Q: What is the target, and how does the starting design sit on it?

A: The target is a pyrin domain-containing protein from Salmoninae, the salmon and trout group. The binder is a nanobody, numbered sequentially along the chain.

Target sequence: MIIVVFHCLDVSRSYNAWIGILRRLLATLEELVTDELKMFQWFLNQNVLEGFSSIPSSRLENADRQDTVDKMVETYGPEGAVKISLEILRKMDQNNLAENLIICP

Starting nanobody: QVQLQESGGGLVQAGGSLRLSCAASGSSISTYPVGWYRQAPGKQRELVAVIVFRFTNYADSVKGRFTISRDNAKNTVYLQMDSLRPEDTAVYYCNAADAYRGGIDYWGQGTQVTVSS

Two stretches of the target form the site: a helical one from V11 to L26, rich in greasy and aromatic side chains, and a second from Q66 to P78, which includes the acidic residues D70 and E74. In the nanobody, P33 in CDR1 rests against target Y15, I19 and L22, and its backbone H-bonds to Y15. In CDR2, V50, V52 and F55 cover target V11, Y15 and W18, while the R54 side chain H-bonds to the backbone of target E74 and T75. In CDR3, Y100 reaches target L22, L26, Q66, V69 and D70.

Q: How are the mutants judged?

A: The structures are computed, and every effect described here rests on a structure prediction model's own rating of the interface, not on a measurement. Each mutant is compared with the parent sequence, the best design so far. Only a mutant predicted to bind better replaces it.

## Mutant 1: N57F and G103T

Q: Does binding rise after the N57F and G103T swaps?

A: No, it is predicted to fall. In the parent sequence, N57 in CDR2 touches target V11 and H-bonds to target S14. F57 lies against target S14, Y15 and W18 instead, without that H-bond. G103 in CDR3 only grazes target R23, and T103 has no steady contact. Losing a polar partner for S14 may matter, but the two swaps are not separated.

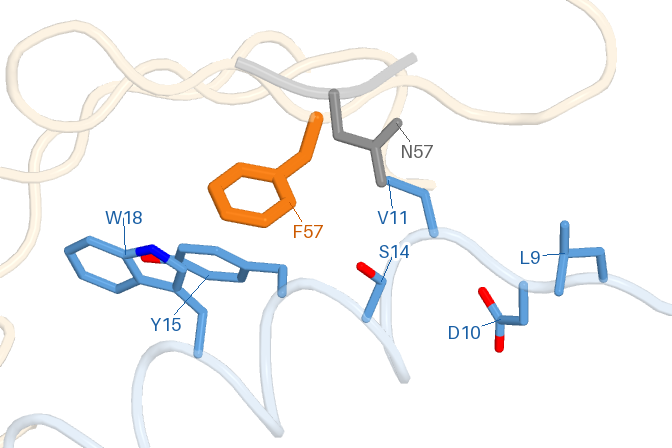
N57F beside target S14, Y15 and W18, with the old side chain gray, the new one orange and the target blue. These views use one predicted model apiece and draw its polar contacts as dashes; the text counts only contacts that most of the models share.

## Mutant 2: F55D and T56S

Q: How would you describe the impact of the F55D and T56S swaps on binding?

A: Strongly negative, by prediction. F55 in CDR2 covers target W18, Y76 and G77; D55 holds none of them steadily. Neighboring T56 has only a faint touch on W18, and S56 loses it. The whole pose shifts, and N57 drops its H-bond to target S14. A likely reason is that a small charged side chain is a poor replacement for an aromatic one against W18.

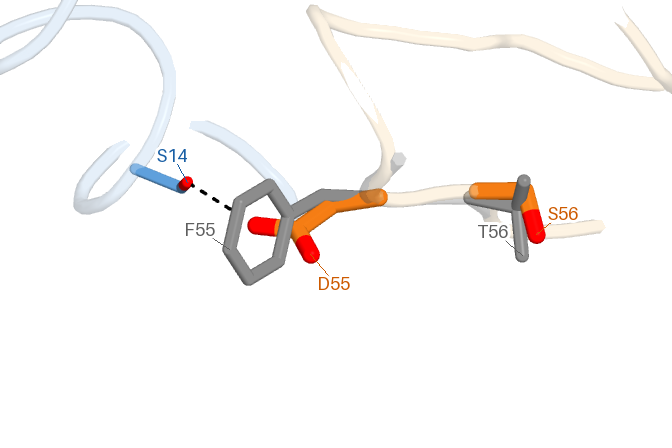
F55D and T56S near target S14, with the old binder laid onto the new pose.

## Mutant 3: G35H and F53M

Q: Is the G35H and F53M variant predicted to strengthen or weaken binding to the target?

A: Predicted to weaken it, by a large margin. In CDR2, M53 keeps the contacts of F53 with target D70, V73 and E74. In CDR1, position 35 makes only light contact with target Y15 before and after. Nearby, though, P33 loses its backbone H-bond to Y15, and V50 comes away from target V11 and Y15. Histidine's bulk in place of glycine may disturb this area, though the pair was not split.

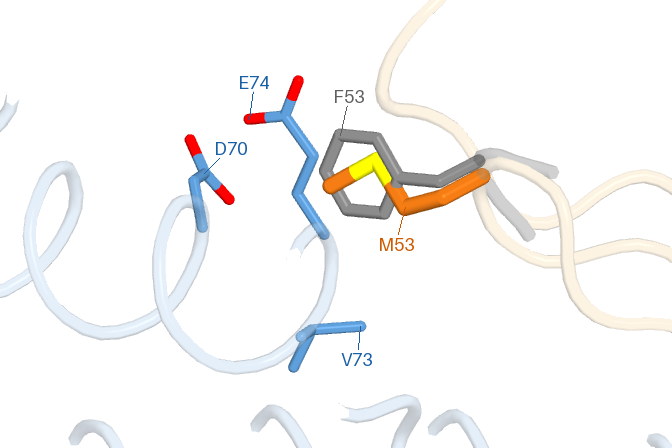
F53M beside target D70, V73 and E74.

## Mutant 4: T56V

Q: Does binding rise after the T56V swap?

A: No, it is predicted to stay flat. T56 sits in CDR2 at the edge of target W18, and V56 touches it just as lightly. The two side chains are similar in size, and neither has much to hold, so little changes.

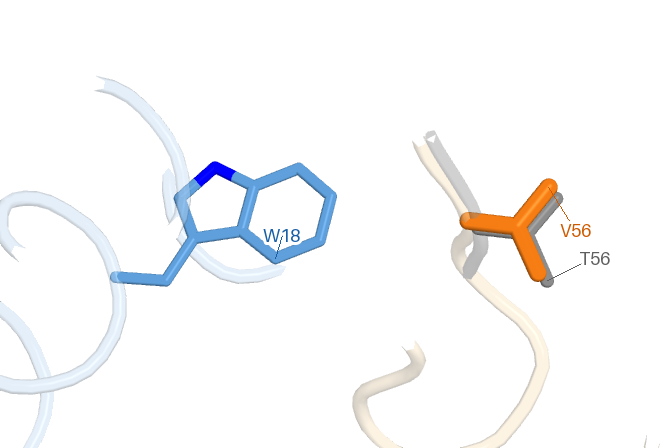
T56V beside target W18.

## Mutant 5: T31Q and V50I

Q: How would you describe the impact of the T31Q and V50I swaps on binding?

A: Negative, most likely. In CDR1, T31 rests against target D70, and Q31 H-bonds to it instead. In CDR2, V50 touches target V11 and Y15; I50 keeps Y15, gains W18 and loses V11. These exchanges look nearly even, so the contacts do not clearly explain the drop, nor show which swap causes it.

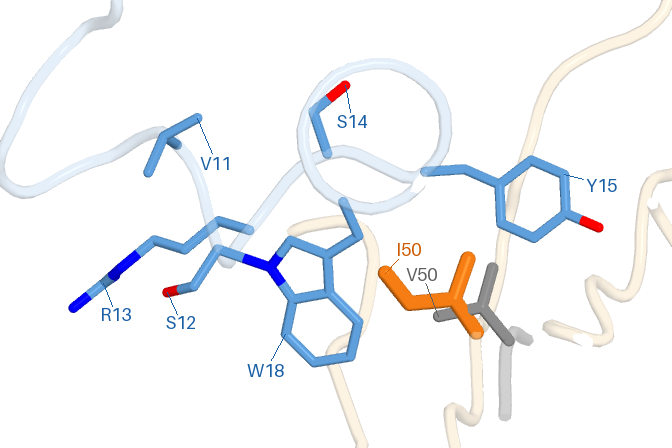
V50I among target V11, Y15 and W18.

## Mutant 6: A59I and G102D

Q: Is the A59I and G102D variant predicted to strengthen or weaken binding to the target?

A: Neither; predicted binding stays about the same. D102 in CDR3 forms a salt bridge with target R23, which G102 only grazes. A59, in CDR2, has a marginal touch on target V11, and I59 has no steady one. V50 also trades V11 for W18. The new salt bridge brings no visible benefit, perhaps because it lies at the rim, or because the other changes offset it.

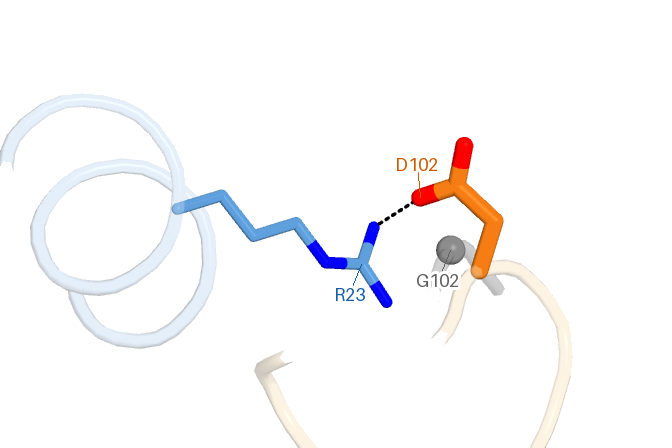
G102D beside target R23.

## Mutant 7: P33K

Q: Does binding rise after the P33K swap?

A: No, it is predicted to fall sharply. P33 in CDR1 lies against target Y15, I19 and L22, with a backbone H-bond to Y15. The model cannot place K33 reliably, so its new contacts are unknown. A long, positively charged side chain is probably a poor match for greasy I19 and L22.

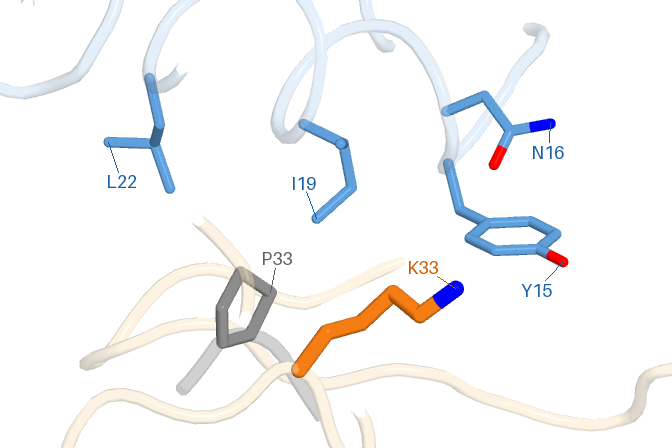
P33K near target Y15, I19 and L22.

## Mutant 8: V52T

Q: How would you describe the impact of the V52T swap on binding?

A: Negligible, most likely. V52 in CDR2 rests on target W18. T52 does too, and adds target P78, while V50 also reaches W18. Threonine is close to valine in size, which may be why the surface stays covered, but the extra contacts earn no predicted gain.

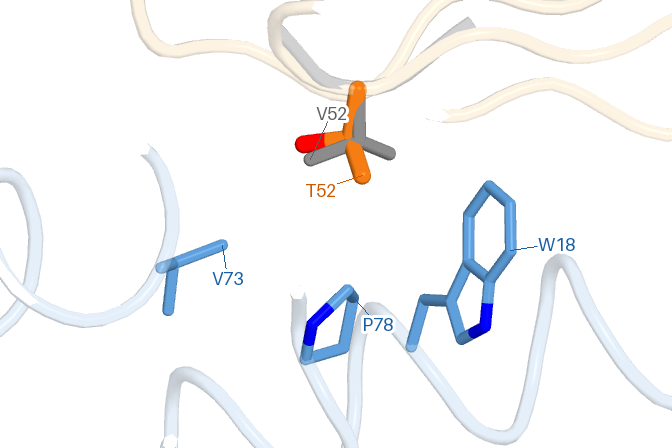
V52T beside target W18, V73 and P78.

## Mutant 9: P33A

Q: Is the P33A variant predicted to strengthen or weaken binding to the target?

A: Predicted to weaken it, by a large margin. Unlike P33, A33 touches only target Y15; I19, L22 and the backbone H-bond to Y15 are all lost. Alanine is uncharged, so charge is not the only problem here. It is probably too small to cover what proline covers.

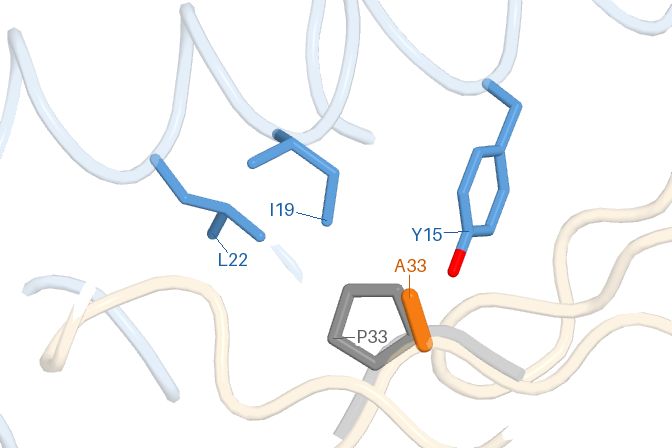
P33A beside target Y15, I19 and L22.

## Mutant 10: R54S and Y100K

Q: Does binding rise after the R54S and Y100K swaps?

A: No, it is predicted to fall. S54 in CDR2 has no steady contact, so the side-chain H-bonds from R54 to the backbone of target E74 and T75 disappear. In CDR3, K100 makes a salt bridge with target D70 and keeps L22 and L26, but gives up Q66 and V69. The salt bridge apparently does not make up for the combined losses, which cannot be divided between the swaps.

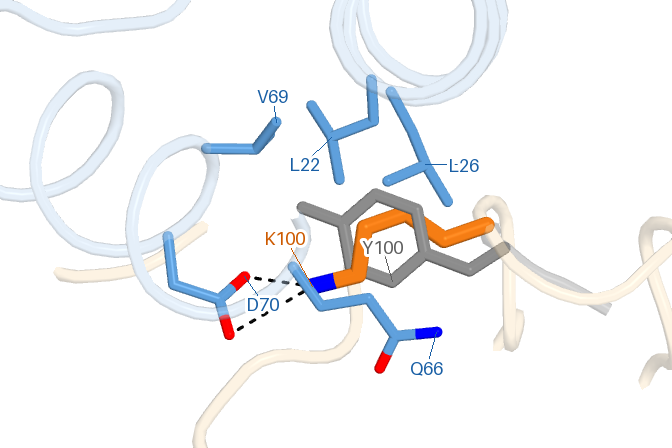
Y100K among target L22, L26, Q66, V69 and D70.

## Mutant 11: R54L and Y100G

Q: How would you describe the impact of the R54L and Y100G swaps on binding?

A: Negative, most likely. L54 finds no steady contact, again ending the H-bonds to the backbone of target E74 and T75. G100 has no side chain to spread over target L22, V69 and D70, and only brushes R23, L26 and Q66. A new salt bridge from R101 to target E30 does not rescue the mutant. Both swaps remove contacts, so the blame stays shared.

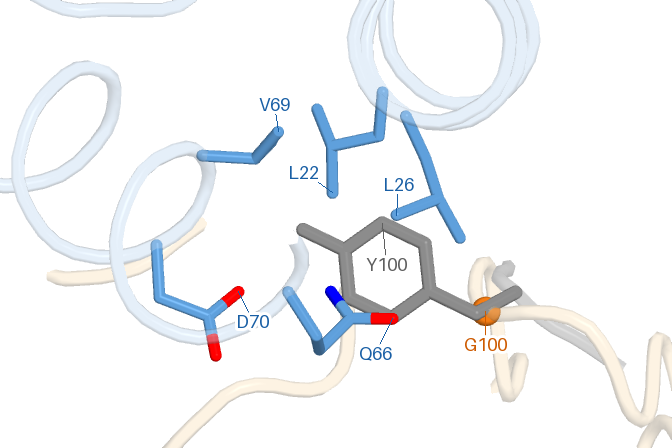
Y100G among target L22, L26, Q66, V69 and D70.

## Mutant 12: R54Q and F55Y

Q: Is the R54Q and F55Y variant predicted to strengthen or weaken binding to the target?

A: Predicted to strengthen it, so both swaps enter the parent sequence. The Q54 side chain keeps an H-bond to the backbone of target E74, though not T75. Y55 stays on W18 and G77, adds E74 and P78, and H-bonds to the backbone of E74, T75 and G77. Tyrosine offers both an aromatic ring and a polar group, which may suit this mixed surface, but the pair shares the credit.

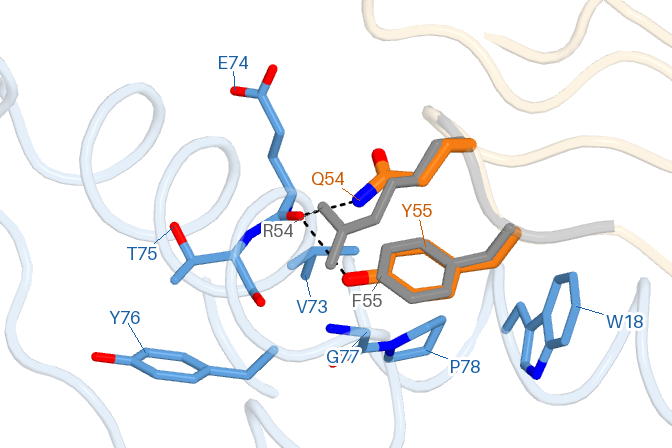
R54Q and F55Y beside target W18, E74, T75, G77 and P78.

## Mutant 13: A97V

Q: Does binding rise after the A97V swap?

A: Yes, it is predicted to rise, and V97 joins the parent sequence. A97 in CDR3 only grazes target Y15 and I19, whereas V97 rests firmly on I19. The backbones of G35 and N95 gain H-bonds to Y15, while A99 loses its own to R23. A slightly larger greasy side chain probably suits I19 better.

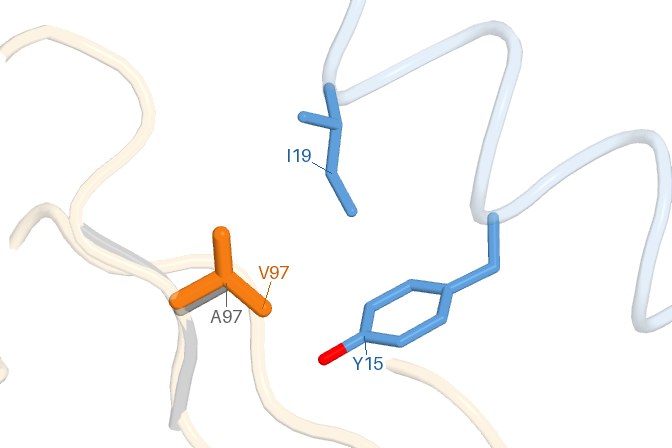
A97V beside target Y15 and I19.

## Mutant 14: A99Q

Q: How would you describe the impact of the A99Q swap on binding?

A: Strongly negative, by prediction. Q99 in CDR3 still touches target L22, as A99 does, and its backbone H-bonds to target R23. Elsewhere, P33 leaves L22, Y55 leaves E74, and N95 loses its backbone H-bond to Y15. Glutamine is larger and more polar than alanine, and may push its surroundings out of place.

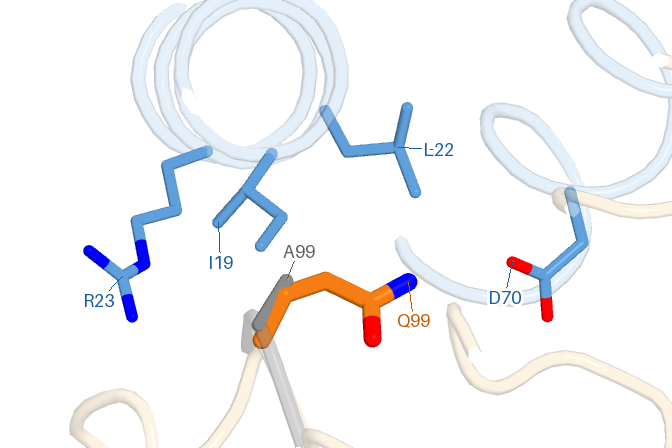
A99Q near target I19, L22, R23 and D70.

## Mutant 15: G102D

Q: Is the G102D variant predicted to strengthen or weaken binding to the target?

A: Neither; predicted binding stays about the same. Tried alone in the newer parent sequence, D102 merely grazes target R23, as G102 does, with no salt bridge this time. The A99 backbone regains its H-bond to R23, without visible benefit. Opposite charges alone seem to count for little at this spot.

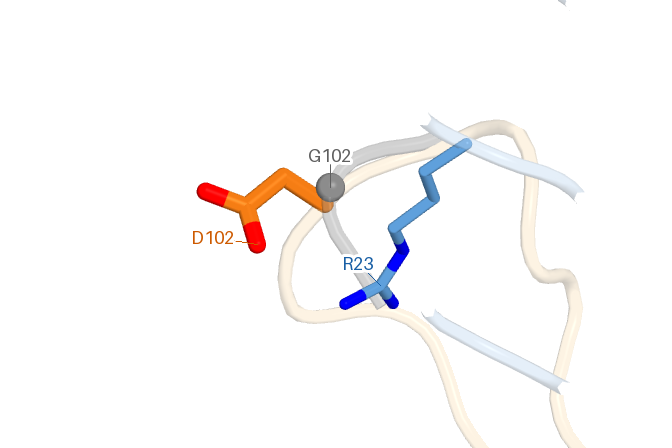
G102D beside target R23.

## Mutant 16: Y55F

Q: Does binding rise after the Y55F swap?

A: No, it is predicted to stay flat. F55 keeps target W18, G77 and P78 but loses E74 and the side-chain H-bonds to the backbone of E74, T75 and G77. The aromatic ring may be enough here, which leaves tyrosine's share in the earlier paired gain uncertain.

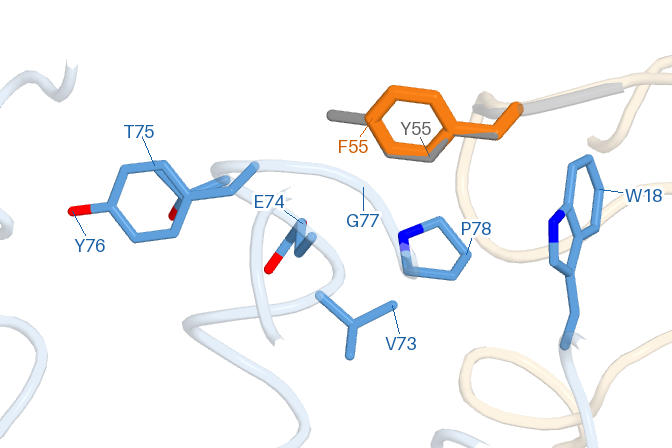
Y55F beside target W18, E74, T75, G77 and P78.

## Mutant 17: A59T

Q: How would you describe the impact of the A59T swap on binding?

A: Negligible, most likely. A59 lies at the margin of CDR2's contact with target V11, and T59 touches V11 just as faintly. With so little contact either way, a modest change in size and polarity has little to act on.

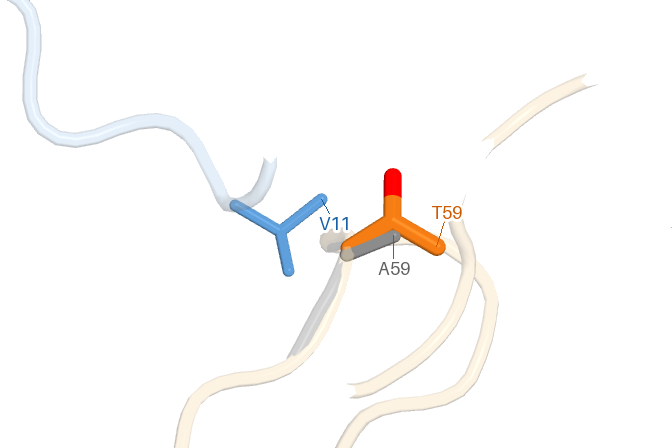
A59T beside target V11.

## Mutant 18: V52L

Q: Is the V52L variant predicted to strengthen or weaken binding to the target?

A: Predicted to strengthen it, and L52 enters the parent sequence. V52 rests on target W18 alone; L52 covers W18, L22 and V73. N57 also gains an H-bond to the backbone of target L9, and V97 now touches Y15. The larger greasy side chain probably fills more of the space between the target's two stretches.

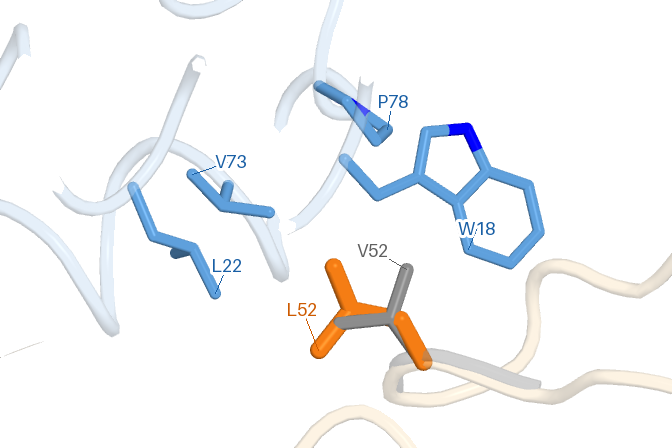
V52L among target W18, L22, V73 and P78.

## Mutant 19: Y55N

Q: Does binding rise after the Y55N swap?

A: No, it is predicted to stay flat. N55 keeps target W18 and P78 but loses E74, G77 and the H-bonds to their backbone. Those losses would suggest a weaker mutant, so the contacts do not explain the result.

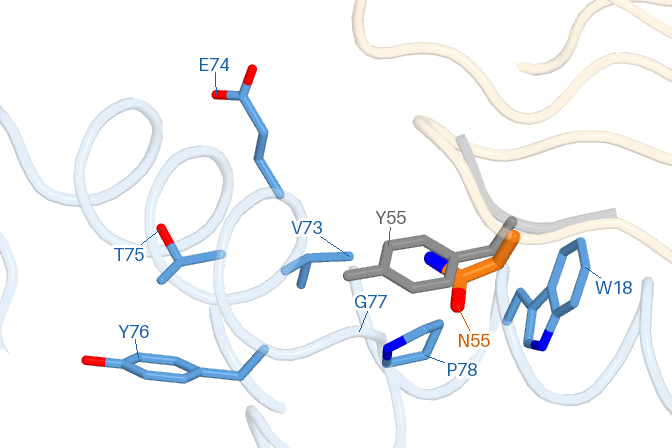
Y55N beside target W18, E74, G77 and P78.

## The final design

Q: Which design is the overall best?

A: It is the parent sequence carrying R54Q, F55Y, A97V and V52L, predicted to bind far better than the starting nanobody.

Final sequence: QVQLQESGGGLVQAGGSLRLSCAASGSSISTYPVGWYRQAPGKQRELVAVILFQYTNYADSVKGRFTISRDNAKNTVYLQMDSLRPEDTAVYYCNAVDAYRGGIDYWGQGTQVTVSS

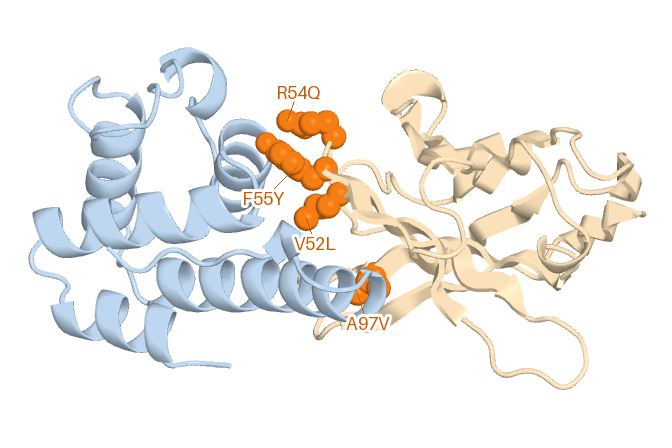
The whole final complex, target pale blue and binder pale orange, with the side chains that differ from the start as orange spheres.

## What this target wants from a binder

Q: Which positions carry the interface, and what does each need?

A: The predictions favor a compact, greasy core against target Y15, W18, I19 and L22. Position 33 wants proline, since both lysine and alanine cost a great deal. Position 52 favors leucine over valine or threonine, and position 97 favors valine over alanine. Position 99 should stay small. Position 54 seems to want a side chain that can H-bond to the backbone of target E74: glutamine appears in a gain, serine and leucine in losses, though always with a second swap. Y100 and N57 are worth keeping, with the same caution.

Q: What is best avoided, and what matters little?

A: The predictions disfavor charge at position 33 and, less certainly, aspartate at 55, where tyrosine, phenylalanine and asparagine rate about equally in the later parent sequences. Bulk at 35 is also suspect, though tested only in a pair. A new salt bridge is no guarantee: those to target R23, D70 and E30 all came without a predicted gain. Positions 56, 59 and 102 sit at the edge, where the swaps tried alone change little.